# Shaping a minibinder against a GreA/GreB C-terminal domain-containing protein

A site that mixes exposed hydrophobic side chains with charges of both signs poses a chemical problem: a binder must cover the nonpolar surface without burying charges that have no partner. The target here, a transcription elongation factor GreA/GreB C-terminal domain-containing protein from Cystobacterineae, presents such a site, with a partly nonpolar helical face beside charged strands and loops.

Target sequence: MSAKRLSSEDKTKIHGMRGERFQLLLEGLEAERDSLLATMSENNRPFLEKGMEARRKTLLLGLEAARNSRLRLFQADEPIDVGALVQVRFMDERENAVEWRWITPPSETDKPFAYAGTEIVFNRGGLGSGSMLIGRKAGARMEVPGDSCSEPDVEIEILAVL

The starting minibinder, of 83 residues: MKFSEDMTVEEMKELAKEYLDEVKEALKNGDTEKAIPFLEIADMILDMIDAEEDLFEDDDEIERNFLRNLMRKYIKKLEAIRR

The binder's second helix lies against target Phe47, Leu48, Gly51 and Met52, while its third reaches target Glu99, Leu127 and Asp147. All structures and effects on binding described here are computed predictions, not laboratory measurements. Each mutant is built on, and compared with, the best design so far, called the current lead.

## 1. D58N and L70K

Binder Asp58, in a loop, grazes target Leu127, and Leu70 in the binder's third helix just reaches target Asp147. The mutant ranks about level with the starting design, which remains the current lead. The new Asn58 rests against target Leu127, but binder Lys70 stays marginal, apparently gaining little from the nearby acid.

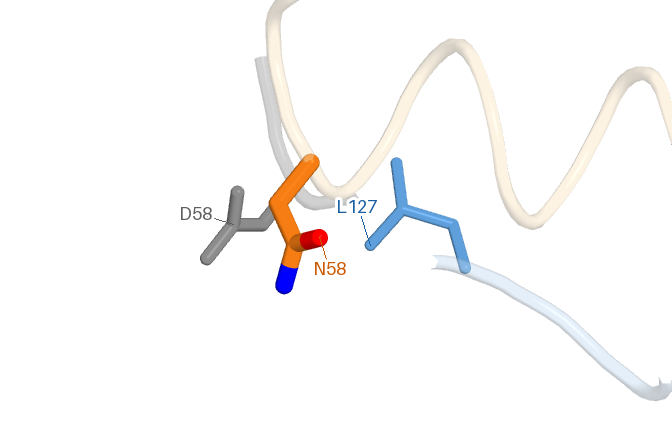
D58N beside target Leu127, with the old side chain gray, the new one orange and target residues blue. Only one of the repeated predictions is pictured each time, with dashes for its possible hydrogen bonds; the text follows the consensus of the predictions, so the two can differ.

## 2. F3W, E61R and R64I

Phe3, in the binder's opening loop, touches target Phe47. In the third helix, binder Glu61 meets target Leu127, and binder Arg64 sits near the like-charged target Arg124. Together the swaps are predicted to weaken binding and are dropped. No reliable pose emerges, but tryptophan may be too bulky, or binder Arg61 may reintroduce the repulsion that R64I removes.

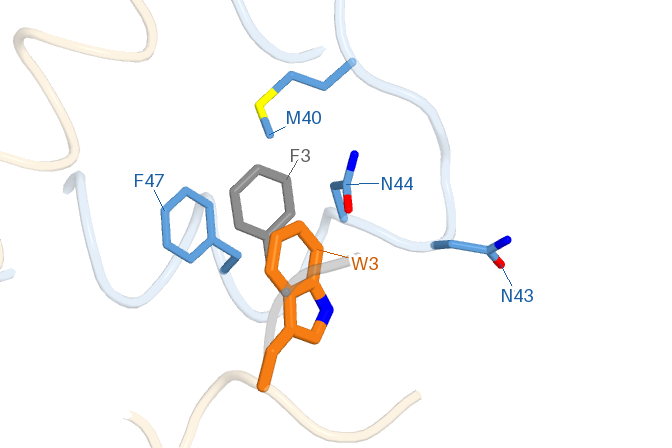
F3W laid onto the earlier design's pose, with target Met40, Asn43, Asn44 and Phe47.

## 3. E5K and D43E

Binder loop residue Glu5 brushes target Lys50, while Asp43 in the binder's second helix forms salt bridges with target Arg55 and Lys111. This mutant ranks worse, so the current lead stands. Its placement is uncertain; the new lysine might repel target Lys50, and a longer acid might misalign the bridges.

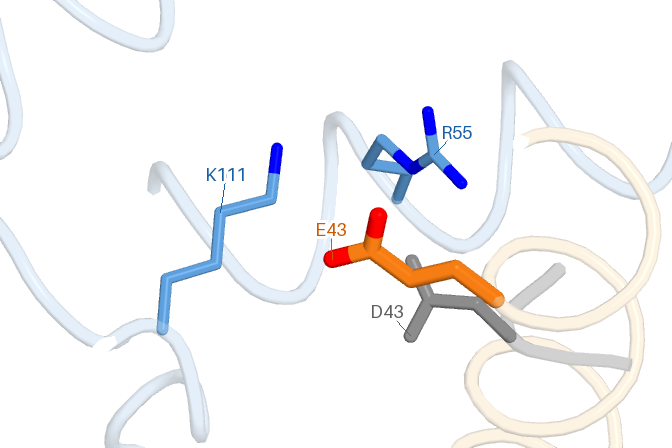
D43E with target Arg55 and Lys111.

## 4. I45Y and R72H

Ile45 in the binder's second helix leans on target Phe47. Arg72, in its third, pairs with target Glu99, touches target Val121 and lies near target Arg101. The mutant is predicted to bind more weakly and is set aside. It cannot be positioned confidently, though the shorter, mostly neutral histidine would probably lose the salt bridge, and tyrosine could crowd target Phe47.

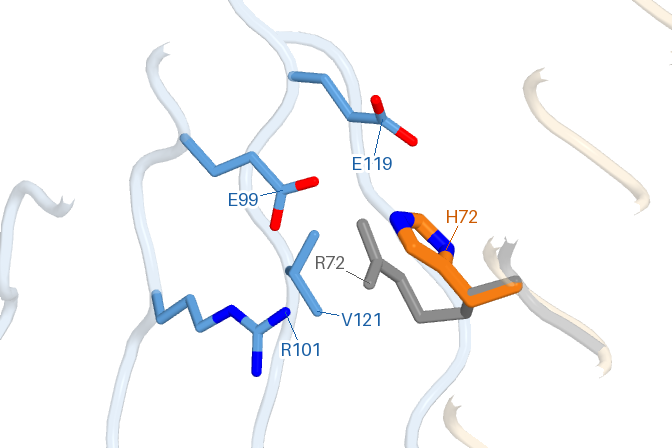
R72H laid onto the earlier design's pose, with target Glu99, Arg101, Glu119 and Val121.

## 5. Y19F and F66K

Tyr19 in the binder's first helix has no lasting target contact, whereas Phe66 in its third lies against target Asp147 and Ser148. The pair ranks better, and this mutant becomes the current lead.

Binder Phe19 now touches target Asn44 and Phe47. Binder Lys66 keeps the old contacts and adds target Cys149, and binder Asn69 reaches target Asp147. Losing the hydroxyl may ease the ring's approach to a nonpolar surface, and lysine may suit the acidic loop, but the contributions cannot be separated.

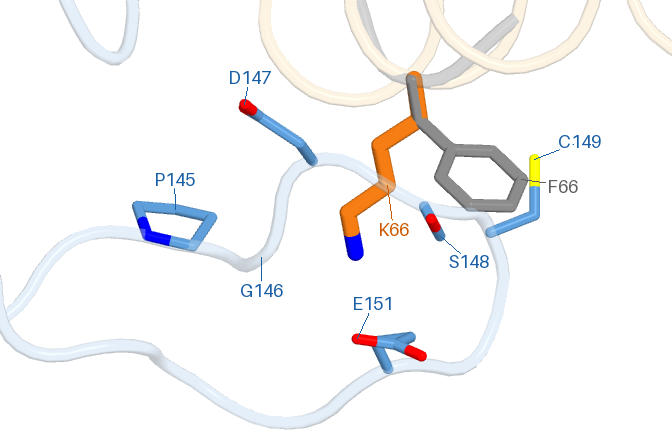
F66K with the old binder laid onto the new pose, beside target Asp147, Ser148, Cys149 and Glu151.

## 6. D43E and E61V

Binder Asp43 bridges to target Arg55 and Lys111, and binder Glu61 now rests on target Arg124 and Leu127. Predicted binding is far weaker, and neither swap is kept. No dependable pose is available. A second loss involving D43E suggests that the acid's length matters, although removing a negative charge beside target Arg124 could also hurt.

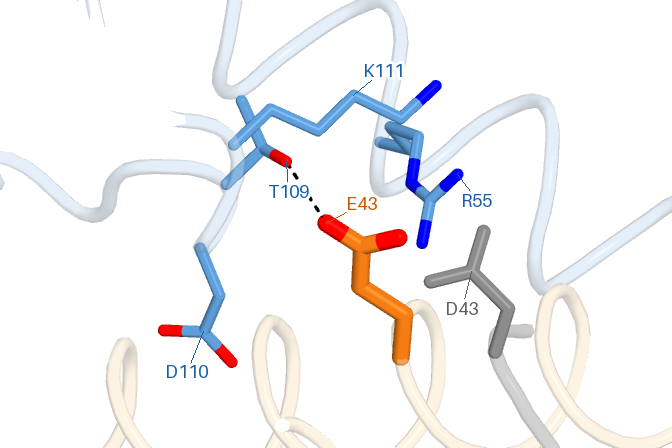
D43E with target Arg55, Thr109, Asp110 and Lys111.

## 7. M48L and N69Y

Met48 in the binder's second helix covers target Lys50, Gly51 and Ala54, while Asn69 in its third hydrogen-bonds to the backbone of target Asp147. The mutant ranks far worse and is discarded. Its contacts are unresolved, but tyrosine is unlikely to reproduce the small amide's bond, and branched leucine may fit less well than flexible methionine.

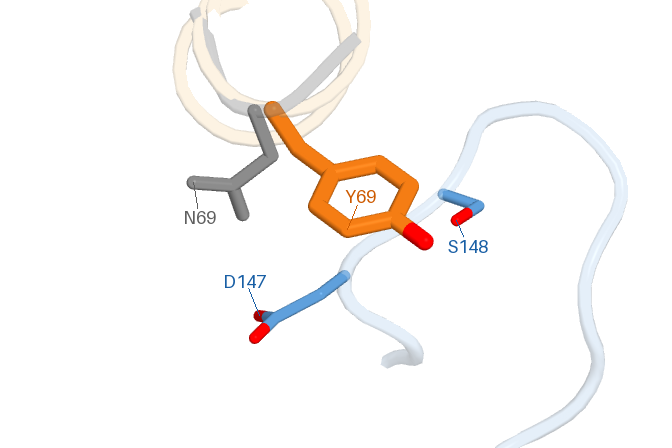
N69Y laid onto the earlier design's pose, with target Asp147 and Ser148.

## 8. I41R, A51I and R72E

In the second helix, binder Ile41 touches target Asn44 and Phe47, and binder Ala51 meets target Ala54, with a backbone hydrogen bond to target Lys57. Binder Arg72 pairs with target Glu99 and Glu119. These swaps are predicted to weaken binding greatly, leaving the current lead in place. Without a trustworthy pose, charge reversal opposite the glutamates is a natural suspect, though added charge and bulk on the helical face may contribute.

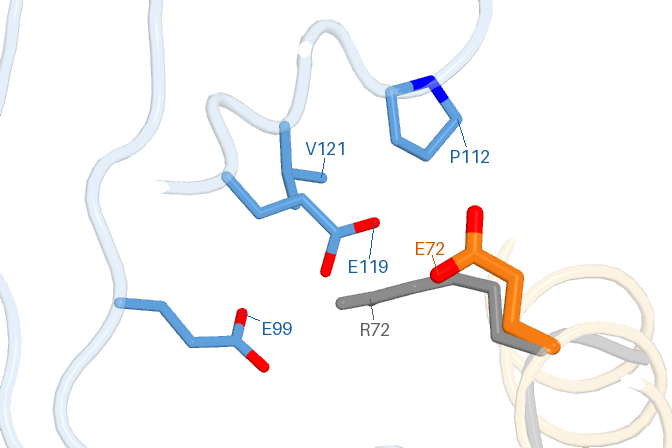
R72E laid onto the earlier design's pose, with target Glu99, Pro112, Glu119 and Val121.

## 9. P37G and M44L

Both positions lie in the binder's second helix: Pro37 makes no consistent contact, and Met44 sits among target Leu36, Phe47, Leu48 and Gly51. The mutant is predicted to bind much more tightly and takes over as the current lead.

Binder Leu44 exchanges target Phe47 for Met52, and binder Gly37 skims target Thr39. Binder Phe3 shifts from target Pro46 and Lys50 to Met40 and Asn44, binder Glu5 picks up target Pro46, and binder Glu40 leaves target Leu36. Leucine may fill the hydrophobic patch more snugly, or removing proline may let the helix settle; neither swap is tested alone.

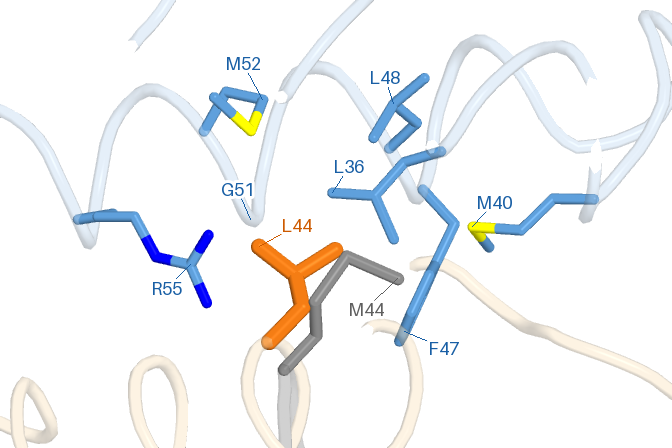
M44L among target Leu36, Phe47, Leu48, Gly51 and Met52.

## 10. F3Y and R72K

Binder Phe3 now nestles against target Met40, Asn44 and Phe47. Binder Arg72 bridges target Glu99 and Glu119 and touches target Pro112 and Val121. The mutant ranks far worse and is not retained.

Binder Tyr3 loses target Met40, and binder Lys72 keeps only a glancing contact with target Glu119. Charge alone seems insufficient at position 72, perhaps because lysine lacks arginine's reach and broad hydrogen-bonding group, but the tyrosine may share responsibility.

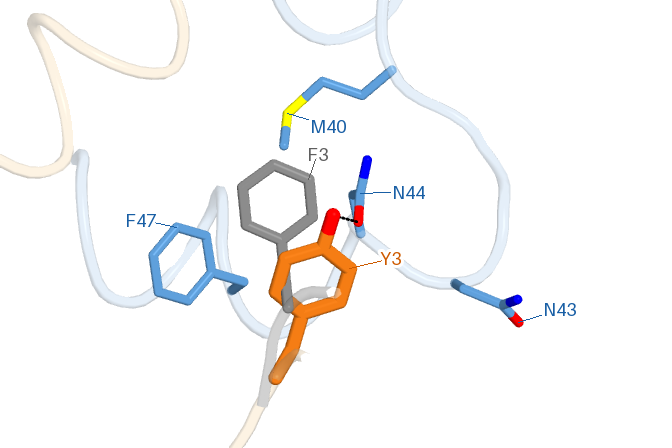
F3Y with target Met40, Asn43, Asn44 and Phe47.

## 11. S4G and A51D

Ser4 in the binder's opening loop scarcely reaches target Phe47, and binder Ala51 sits against target Ala54. Much weaker binding is predicted, so the current lead is unchanged. The pose is indeterminate. Aspartate may be costly to bury against a methyl group, and glycine may loosen the loop carrying binder Phe3.

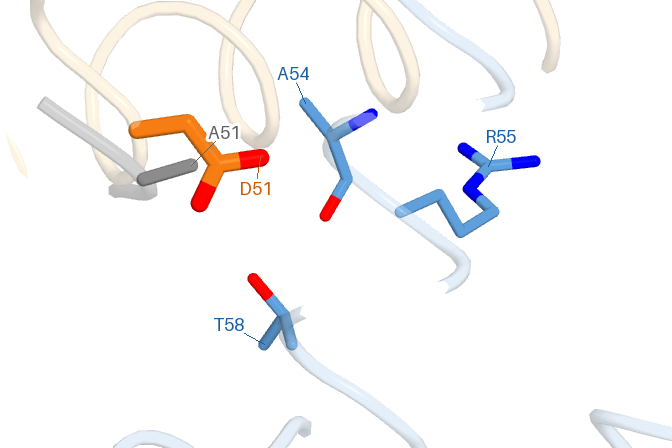
A51D laid onto the earlier design's pose, with target Ala54, Arg55 and Thr58.

## 12. M12L, D50E and N65Y

Met12 in the binder's first helix has no stable target contact, Asp50 in its second touches target Thr109, and Asn65 in its third grazes target Asn123 and Ser129. The combination is predicted to strengthen binding and becomes the current lead.

Binder Leu12 reaches target Phe47, while binder Tyr65 hydrogen-bonds to target Arg101 and lies against both it and target Ser129. Binder Glu50 only brushes target Thr109 and Arg124, and binder Glu61 loses a salt bridge to the latter. The new leucine and tyrosine contacts plausibly outweigh these losses.

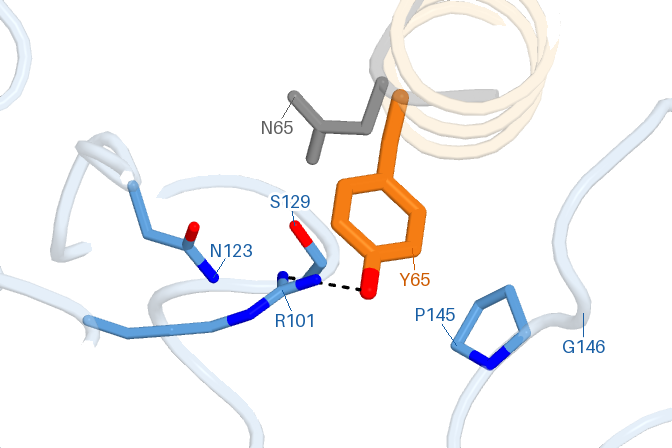
N65Y with target Arg101, Asn123, Ser129, Pro145 and Gly146.

## 13. F3Y and D60P

Binder Phe3 contacts target Met40, Asn44 and Phe47; Asp60, early in the binder's third helix, has no regular target partner. The mutant ranks far worse and is dropped. Binder Tyr3 retains only target Phe47, and binder Pro60 grazes target Gly126. Binder Glu61 leaves target Leu127, and binder Arg72 loses its bridge to target Glu119. The hydroxyl may displace the ring while proline disturbs the helix.

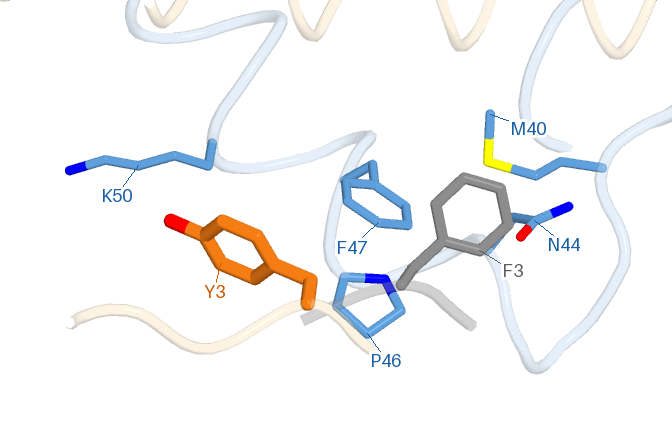
F3Y with target Met40, Asn44, Pro46, Phe47 and Lys50.

## 14. F3Y and A51V

Binder Phe3 starts from the same contacts, and binder Ala51 from target Ala54. This mutant is predicted to bind far more weakly, and the current lead stays. Binder Tyr3 slides to target Pro46, Phe47 and Lys50, while binder Val51 adds target Lys57. Among other shifts, binder Leu15 replaces Leu12 on target Phe47, and binder Glu40 loses its hydrogen bond to target Ser35. Either enlarged side chain could be pushing the interface out of register.

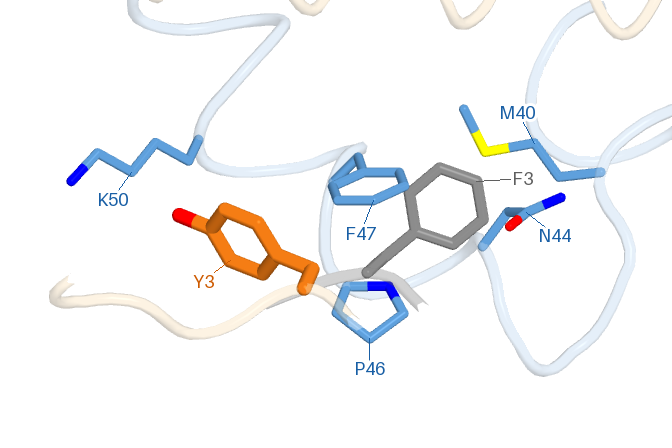
F3Y beside target Met40, Asn44, Pro46, Phe47 and Lys50.

## 15. F3Y and L67F

The swap of binder Phe3, which faces target Met40, Asn44 and Phe47, now accompanies one at Leu67, a third-helix binder residue without persistent target contact. The mutant ranks worse and is not carried forward.

Binder Tyr3 preserves the old ring's contacts and binder Phe67 makes no steady ones, so the swapped residues' contacts do not explain the result. Binder Leu44, however, trades target Leu36 and Leu48 for Arg55, suggesting an indirect loss of hydrophobic packing.

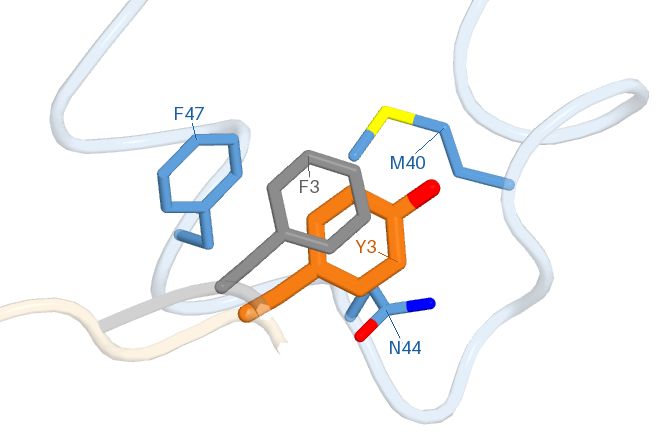
F3Y with target Met40, Asn44 and Phe47.

## What the target wants from a binder

The best design overall is mutant 12, which carries M12L, Y19F, P37G, M44L, D50E, N65Y and F66K. It ranks far better than the start, and its interface is predicted with confidence.

Final sequence: MKFSEDMTVEELKELAKEFLDEVKEALKNGDTEKAIGFLEIADLILDMIEAEEDLFEDDDEIERYKLRNLMRKYIKKLEAIRR

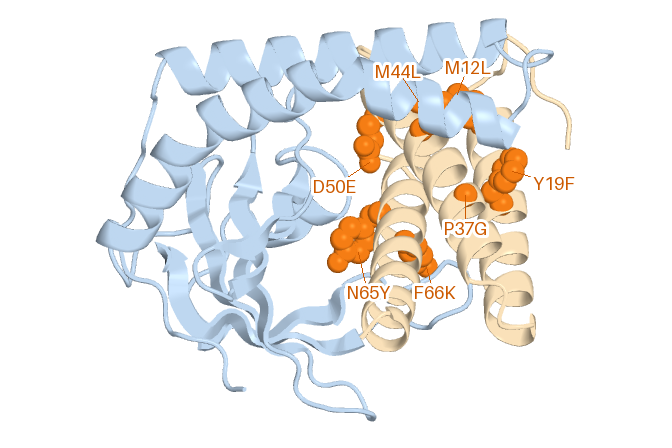
The final complex, with the target pale blue, the binder pale orange and side chains that differ from the start as orange spheres.

The predictions favor nonpolar coverage of the helical face around target Phe47, supplied by binder Phe3, Leu12, Ile41, Leu44, Ile45 and Met48, with a small alanine at position 51. They also favor matched charges around that patch: binder Asp43 and Asp47 opposite target Arg55 and Lys111, binder Arg72 opposite target Glu99 and Glu119, and binder Lys73 and Lys76 opposite target Asp147 and Glu119, respectively. A hydrogen-bonding aromatic, binder Tyr65, meets target Arg101, while the polar binder residues Lys66 and Asn69 line the loop around target Asp147.

The same predictions argue against tyrosine or tryptophan at binder position 3, glutamate at 43, larger residues at 51, and histidine, glutamate or even lysine at 72. Each of these swaps comes with others, so the case rests on recurrence rather than isolation. Taken together, the predictions favor matching side-chain length and shape as well as charge and hydrophobicity.